The target is a DUF370 domain-containing protein from Anaerobranca, and the binder is an antibody Fv. The binding site is a largely helical surface bordered by strand and loop residues, with several lysines beside a hydrophobic patch. All structures and binding effects here are computed, and none of these antibodies has been made or measured.

Target sequence: MVLHLGNLVIISSKKLIGIFDYNLFKKNGKEELYNFINYSKKKIIKVDEEAKIKSLIVTDNEIYLSPIATTTLKKRIEKNIY

Starting antibody: VH: EVKLEESGGGLVQPGGSMKLSCVASGITFSENFMSWVRQSPEKGLEWVAEISTKAKSYATHYAASVKGRFTISRDDSKSSVYLQMNNLRPEDTGIYYCTTVIYDDDDEYYWGQGTSLTVSS VL: DIVLTQSPASLAVSLGQRATISCRASESVQFKVFKFLNWFQQRPGQPPKLLIYAGKDLGSGVPARFSGSGSGTDFSLNIHPMEEDDTAMYFCQQDIKYPITFGGGTKLEIK

Backbone model:
Amino acid sequence: MVLHLGNLVIISSKKLIGIFDYNLFKKNGKEELYNFINYSKKKIIKVDEEAKIKSLIVTDNEIYLSPIATTTLKKRIEKNIY
Amino acid sequence: EVKLEESGGGLVQPGGSMKLSCVASGITFSENFMSWVRQSPEKGLEWVAEISTKAKSYATHYAASVKGRFTISRDDSKSSVYLQMNNLRPEDTGIYYCTTVIYDDDDEYYWGQGTSLTVSS
Amino acid sequence: DIVLTQSPASLAVSLGQRATISCRASESVQFKVFKFLNWFQQRPGQPPKLLIYAGKDLGSGVPARFSGSGSGTDFSLNIHPMEEDDTAMYFCQQDIKYPITFGGGTKLEIK
Repeated sequence: MVLHLGNLVIISSKKLIGIFDYNLFKKNGKEELYNFINYSKKKIIKVDEEAKIKSLIVTDNEIYLSPIATTTLKKRIEKNIY
Repeated sequence: EVKLEESGGGLVQPGGSMKLSCVASGITFSENFMSWVRQSPEKGLEWVAEISTKAKSYATHYAASVKGRFTISRDDSKSSVYLQMNNLRPEDTGIYYCTTVIYDDDDEYYWGQGTSLTVSS
Repeated sequence: DIVLTQSPASLAVSLGQRATISCRASESVQFKVFKFLNWFQQRPGQPPKLLIYAGKDLGSGVPARFSGSGSGTDFSLNIHPMEEDDTAMYFCQQDIKYPITFGGGTKLEIK
């Protein structure tokens, strides 16, 4: 099963650890974003260089920065359809 | 409509004290950090202090030029942020703005109209 | 502290032409792909207003004739076409680390 993150980027849903709202990180302060990313030591992948970031998708080895809202991504997972 | 209204500025002698207030409306005040930024002809825009939310234990940060002399505080029940300024110096002279950021589809920065502080003998 | 140096300090541009304002940081204001460089406009007698955040993203209600670009330590604000209401001071700001700092400003006028 795969999850589409936009711009033809897909991941295995089995590798998915979490999906986070980017505005939540900004609201909690830039230090929380720094700490989350630095502590994870994961590769950062911006899904679409030209689009605003709406979600952070954490996998085993990567954090994806997706232009797709967390509500949309959660619906895709809940439907078991990709 | 978001509004930030500063008050409490005026003329004060060097070494004196002053307390600024800012009342916010049109936002969920308790969920947003609040900041003070000052402006003078000599130094331009200068960030002064910031206070975070209850969720961040009201953490504070200060510019080095004011640390130990200024204290930022907030009262969420009154939607208000304050700046207690002690041991004032002529270089503290300027217009003081309270500011906040609302994170939504776009970042939205809000500034009050400012309150004037003059520190002079 | 991160020092932001704007250039030019003053700029006069004819109506309809392009205005370009530079902001150089003394150290990177970028963490990974995240850019912590904002642009503000201050018209005479008014508080500053957000134009650009995160290096290139337009603030709410900001017309598309404003654009931001750059990375790392070097950023630019571009205004095209120049309109009469664009006469103002323009400031860059970094919010990557405390203390938060601003550029010295650029005065933009109609030629």

Numbering runs sequentially along each chain. Antibody residues are marked heavy or light, and unmarked residues belong to the target.

At the start, the heavy chain supplies charge pairs: heavy Glu31 with Lys27, heavy Asp106 with Lys52, heavy Asp107 with Lys26, and heavy Lys56 with Glu32. Light Phe31, light Phe34 and light Phe36, all in CDR-L1, cover the hydrophobic patch around Leu33, Tyr34 and Ile37. Each variant is built on the reference, the best design so far, and compared with it.

Light F36T/D57W/K97Y leaves predicted affinity about the same. Light Phe36 rests against Lys30 and Tyr34, whereas threonine only grazes Tyr34. Tryptophan at light 57 extends a Lys52 contact to Glu50 and Ala51, and light 97 loses a faint contact with Lys30. Gains and losses may cancel.

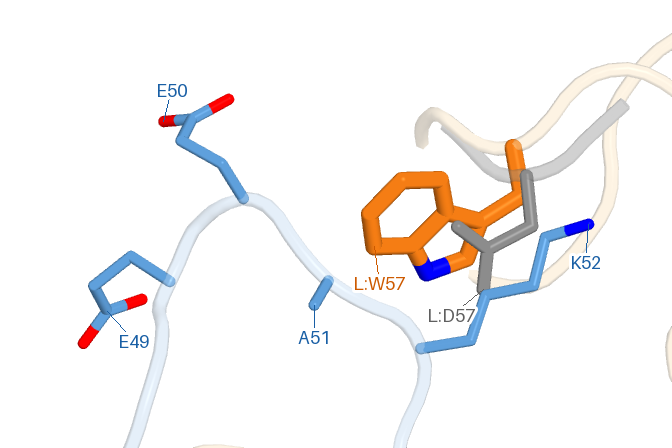
Light D57W beside Glu49, Glu50, Ala51 and Lys52, with the old side chain gray, the new one orange and target residues blue. The close-ups each come from a single predicted structure, whose polar contacts are dashed; the text goes by what most predictions agree on, which may be fewer bonds.

Heavy E31L with light F31M/D95S is expected to be a weaker binder. Leucine cannot keep the salt bridge to Lys27, methionine replaces a ring lying against Tyr34, Ile37 and Asn38, and serine removes a negative charge near Lys30. The complex cannot be modelled reliably, so the new contacts are unknown.

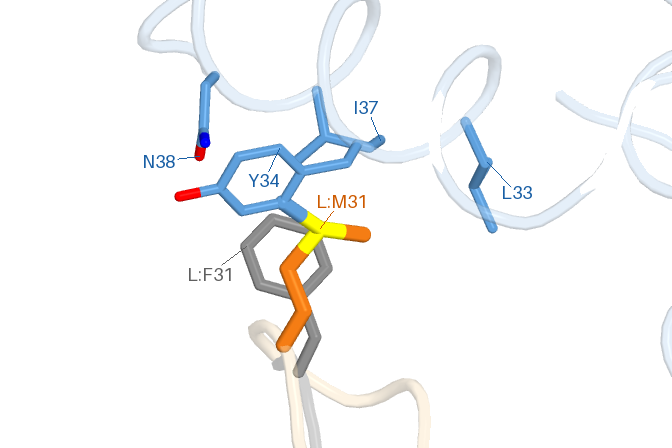
Light F31M with target Leu33, Tyr34, Ile37 and Asn38.

With heavy D107N and light D57Y, the modelled interaction gets much weaker. Asparagine keeps the shape of heavy Asp107 but lacks the charge that pairs with Lys26, while tyrosine replaces the aspartate beside Lys52. No dependable pose emerges, though losing two acids facing lysines is a plausible cause.

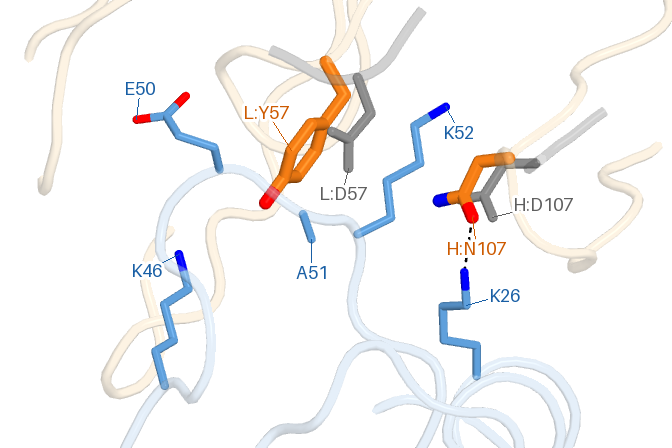
Light D57Y and heavy D107N with target Lys26, Lys46, Glu50, Ala51 and Lys52.

Heavy Y103E alone is expected to reduce affinity. This CDR-H3 tyrosine lies against Asn23, Lys26 and Lys27, and the placement of the glutamate variant is uncertain. An acid might seem suited to two lysines, but lysine also has a long hydrocarbon stem, which a ring probably covers better.

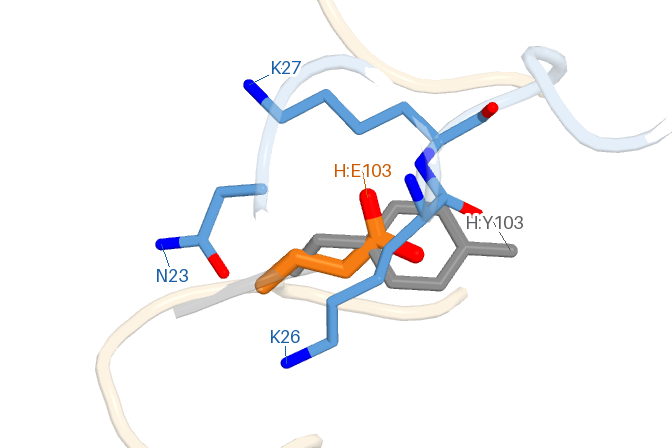
Heavy Y103E with target Asn23, Lys26 and Lys27.

Heavy E31D with light K56S/I96F is predicted to bind about as tightly as the reference. The shorter acid at heavy 31 hardly reaches Lys27, losing the salt bridge. Light 96 gives up its packing and backbone hydrogen bond with Tyr34 and only brushes Lys30. Serine at light 56 removes a positive charge near Lys46, which may offset those losses.

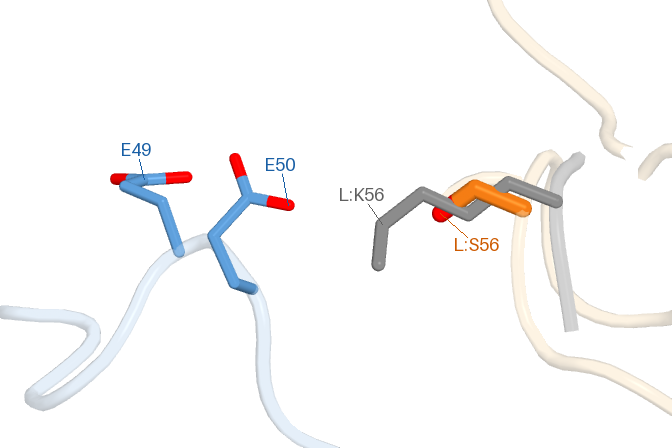
Light K56S with target Glu49 and Glu50.

Light F31G/L58I/D95F is expected to reduce affinity greatly. Glycine leaves no side chain where light Phe31 covers Tyr34, Ile37 and Asn38. Light Leu58 and light Asp95 have only slight contacts to lose, with Lys52 and Lys30 respectively. How this variant sits on the target is unclear, but the missing ring is a likely cause, and the lost charge near Lys30 may add to it.

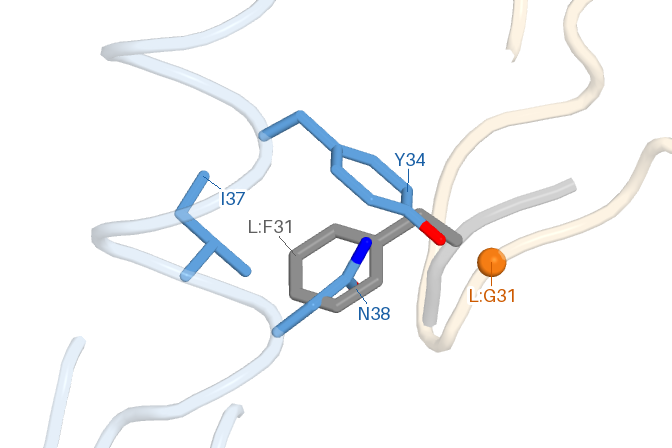
Light F31G with target Tyr34, Ile37 and Asn38.

Light L58F makes little difference to predicted affinity. The leucine just reaches Lys52, and the phenylalanine variant forms a backbone hydrogen bond to it. Such a bond does not involve the ring, and an added contact need not bring a net gain.

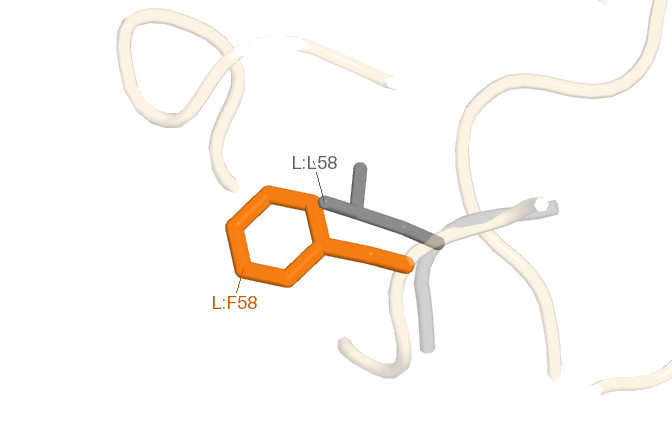
Light L58F, with no target residue close enough to be drawn.

Heavy Y103F leaves the modelled interaction essentially unchanged. The ring keeps Lys26 and Lys27 but loses Asn23, and elsewhere light Lys56 gains a salt bridge to Glu50. Set beside the glutamate result, this suggests that the nonpolar surface matters more than the hydroxyl.

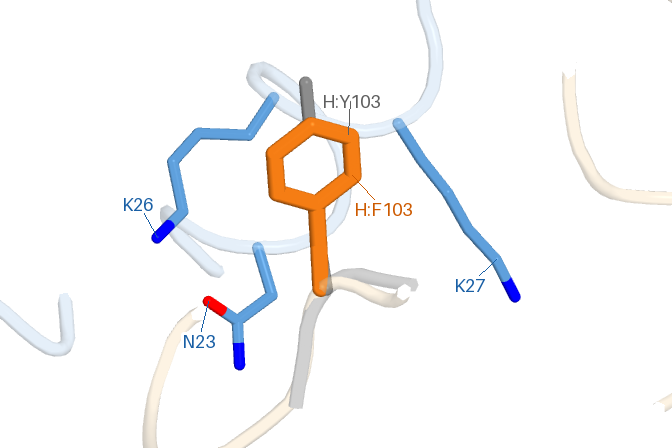
Heavy Y103F with target Asn23, Lys26 and Lys27.

Light F36Y is predicted to bind more tightly and becomes the reference. Phenylalanine contacts both Lys30 and Tyr34, while tyrosine keeps only Lys30. A hydroxyl may suit the polar surroundings of a lysine, but the contacts do not explain the gain.

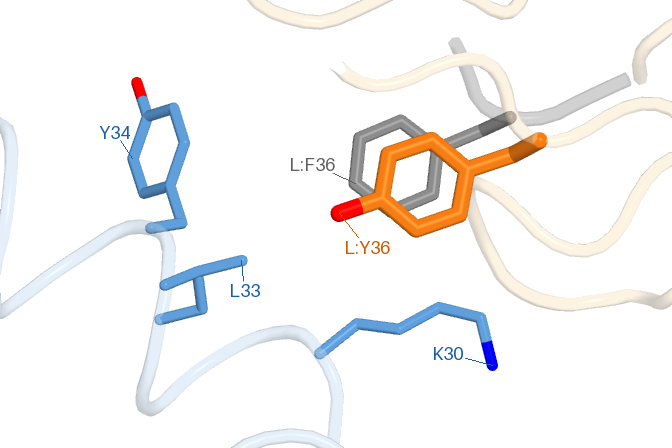
Light F36Y with target Lys30, Leu33 and Tyr34.

Heavy Y103I/D104H with light D57F is expected to leave affinity much as it is. Heavy Ile103 keeps Asn23 and Lys26 but loses Lys27. Heavy His104 retains the backbone hydrogen bond to Asn23, and both it and heavy Asp105 gain one to Lys26. Light Phe57 adds Ala51 to its Lys52 contact, and light Tyr36 reaches Tyr34. Against these gains, the salt bridges from heavy Glu31 to Lys27 and from light Asp95 to Lys30 disappear, apparently an even trade.

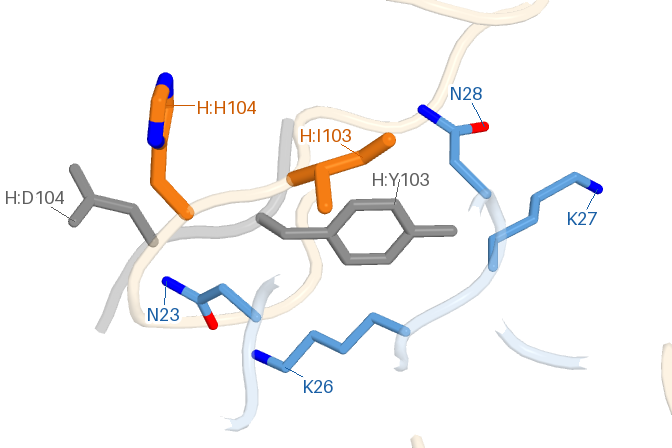
Heavy Y103I/D104H with target Asn23, Lys26, Lys27 and Asn28.

Heavy S52T with light K56S is expected to be a much stronger binder, and both changes are carried forward. Heavy 52 has no stable target contact before or after, and light 56 loses its marginal contacts with Glu49 and Glu50. The gains appear elsewhere, as heavy Phe33 settles against Gly29 and heavy Lys56 against Asn28. The branched threonine may help position the neighbouring heavy loops, but neither change is tested alone.

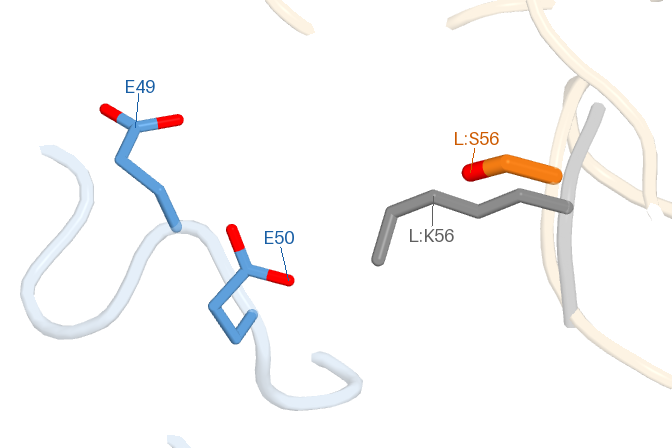
Light K56S near target Glu49 and Glu50.

Heavy D106W with light D57G is predicted to bind far more weakly. Both original residues engage Lys52, heavy Asp106 through a salt bridge and light Asp57 through packing. The variant has no trustworthy pose. Replacing one acid with a bulky ring and stripping away the other probably leaves that lysine without a partner.

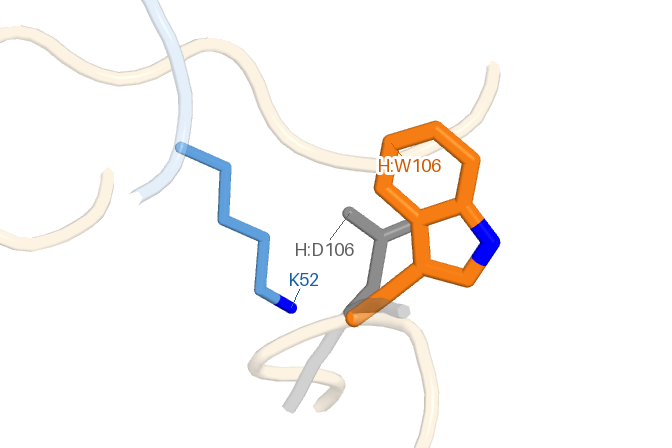
Heavy D106W with target Lys52.

With heavy F33L/K56R/D104E, the modelled interaction gets weaker. Heavy Phe33 covers Lys27, Asn28 and Gly29, and leucine holds none of them. Heavy Arg56 stays against Asn28 but loses the Glu32 salt bridge despite keeping its charge. Heavy Glu104 preserves the backbone bond to Asn23, so the other two changes are likelier causes.

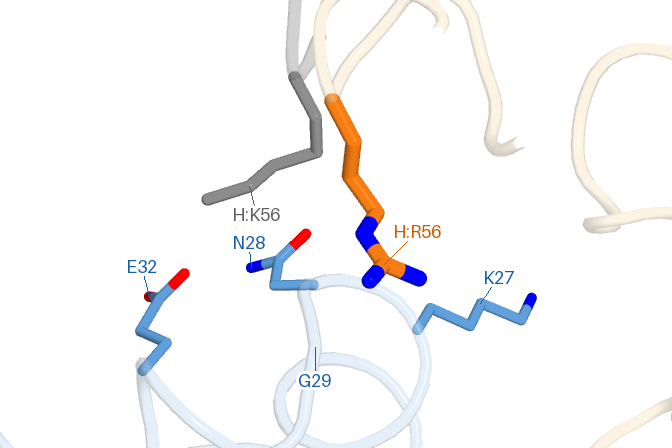
Heavy K56R with target Lys27, Asn28, Gly29 and Glu32.

Heavy F33Y by itself is expected to reduce affinity. Tyrosine only skims Lys27, Asn28 and Gly29, where phenylalanine sits closely, and heavy Lys56 loses its packing against Asn28. The fit seems to leave little room for even a hydroxyl.

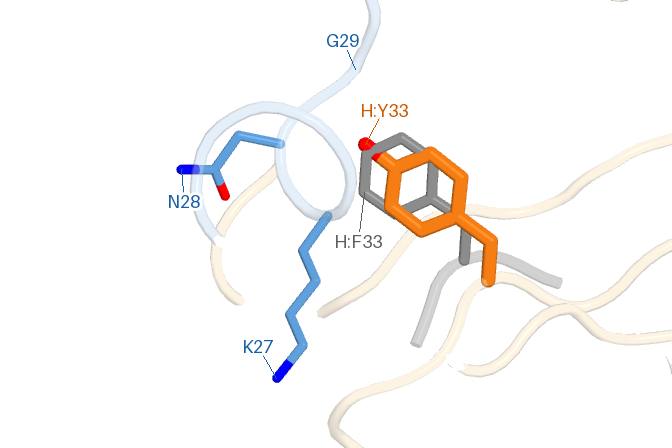
Heavy F33Y with target Lys27, Asn28 and Gly29.

Light V33T/F34L/Y36F is expected to be a much weaker binder. Light 33 makes only glancing contacts either way, and light 36 trades a faint contact with Leu33 for packing against Lys30. The clearest loss is at light 34, where leucine keeps Tyr22 and Leu65 but lets go of Leu33 and Ile37. It is probably too small to span the patch.

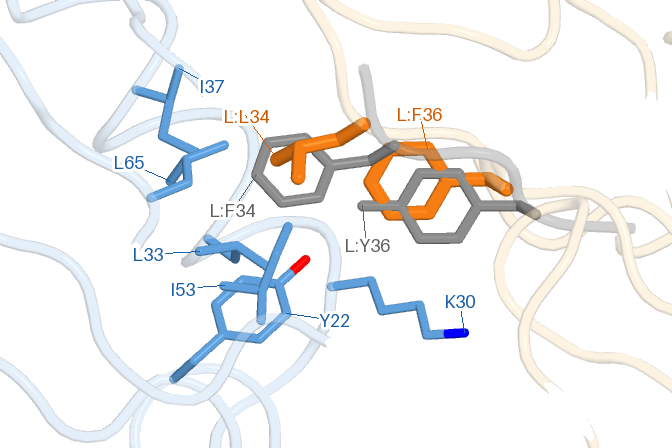
Light F34L/Y36F with target Tyr22, Lys30, Leu33, Ile37, Ile53 and Leu65.

Heavy F33M with light D57N is predicted to bind much more weakly. Light Asn57 still lies against Lys52, but heavy Met33 loses the stretch from Lys27 to Gly29. A new hydrogen bond from heavy Lys56 to the Asn28 backbone does not compensate. A flexible chain seems a poor substitute for the flat ring, though the lost charge at light 57 may also contribute.

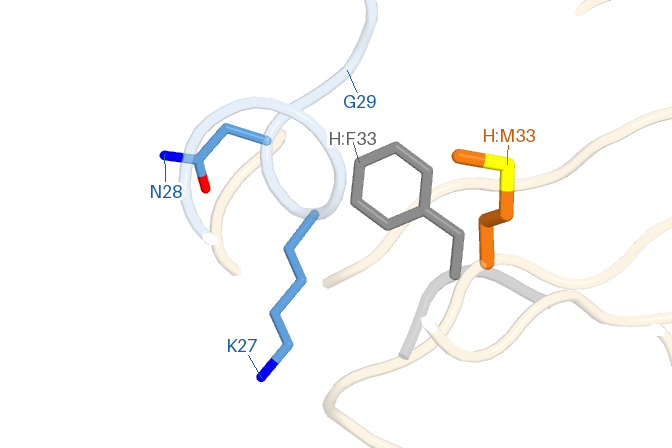
Heavy F33M with target Lys27, Asn28 and Gly29.

Combining heavy F33D with light F34L is expected to reduce affinity sharply. Heavy Asp33 makes no lasting contact where the ring covers Lys27 to Gly29, and light Leu34 keeps Leu33 while losing Tyr22, Ile37 and Leu65. Heavy Lys56 exchanges its Glu32 salt bridge for a hydrogen bond to the Lys27 backbone, and heavy Tyr103 loses Asn23. Removing both rings appears to unsettle their neighbours too.

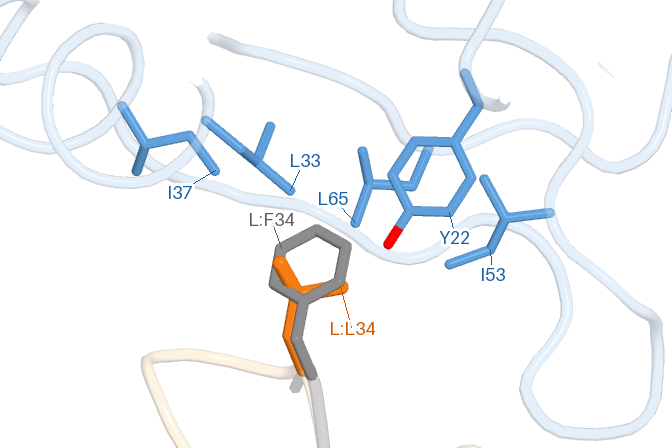
Light F34L with target Tyr22, Leu33, Ile37, Ile53 and Leu65.

With light Y36F/G55A/D57T, the modelled interaction gets stronger, and this variant becomes the reference. Light Tyr36 by now only grazes Leu33, and the restored phenylalanine lies against Lys30 and Tyr34. Light Thr57 keeps the Lys52 contact, light 55 remains off the target, and heavy Asp105 gains a backbone hydrogen bond to Lys52. The credit cannot be divided, but the preferred ring at light 36 may depend on its surroundings.

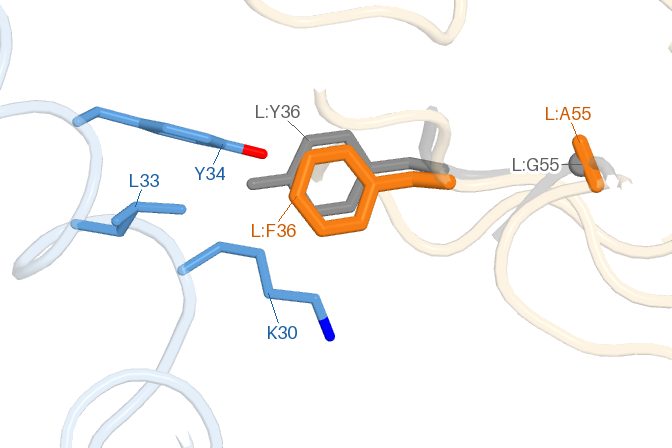
Light Y36F/G55A with target Lys30, Leu33 and Tyr34.

That variant is the best overall and is predicted to bind far more tightly than the start. It carries heavy S52T and light G55A/K56S/D57T, with light 36 back at its original phenylalanine.

Final antibody: VH: EVKLEESGGGLVQPGGSMKLSCVASGITFSENFMSWVRQSPEKGLEWVAEITTKAKSYATHYAASVKGRFTISRDDSKSSVYLQMNNLRPEDTGIYYCTTVIYDDDDEYYWGQGTSLTVSS VL: DIVLTQSPASLAVSLGQRATISCRASESVQFKVFKFLNWFQQRPGQPPKLLIYAASTLGSGVPARFSGSGSGTDFSLNIHPMEEDDTAMYFCQQDIKYPITFGGGTKLEIK

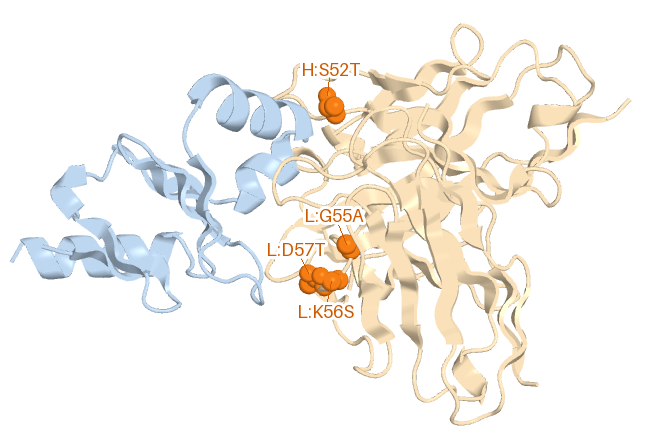
The final complex, with the target pale blue, the antibody pale orange and side chains that differ from the start as orange spheres.

For this target, the predictions favor aromatic packing bordered by charge pairs. They favor phenylalanine at heavy 33, over Lys27 to Gly29, and at light 34, against Tyr22, Leu33, Ile53 and Leu65. Light Phe31 and a ring at light 36 complete the cover around Tyr34, while heavy 103 accepts tyrosine or phenylalanine against Lys26 and Lys27. Acids at heavy 31, heavy 106, heavy 107 and light 95 meet Lys27, Lys52, Lys26 and Lys30 respectively, and heavy Lys56 meets Glu32.

Around this core, the predictions favor small neutral residues at light 55 to 57 together with threonine at heavy 52, although these are only tested in combinations. They disfavor an acid at heavy 103 and even an added hydroxyl on heavy Phe33. Judging from variants with several changes, they also disfavor removing the rings at light 31 and light 34 or the charges at heavy 106 and heavy 107.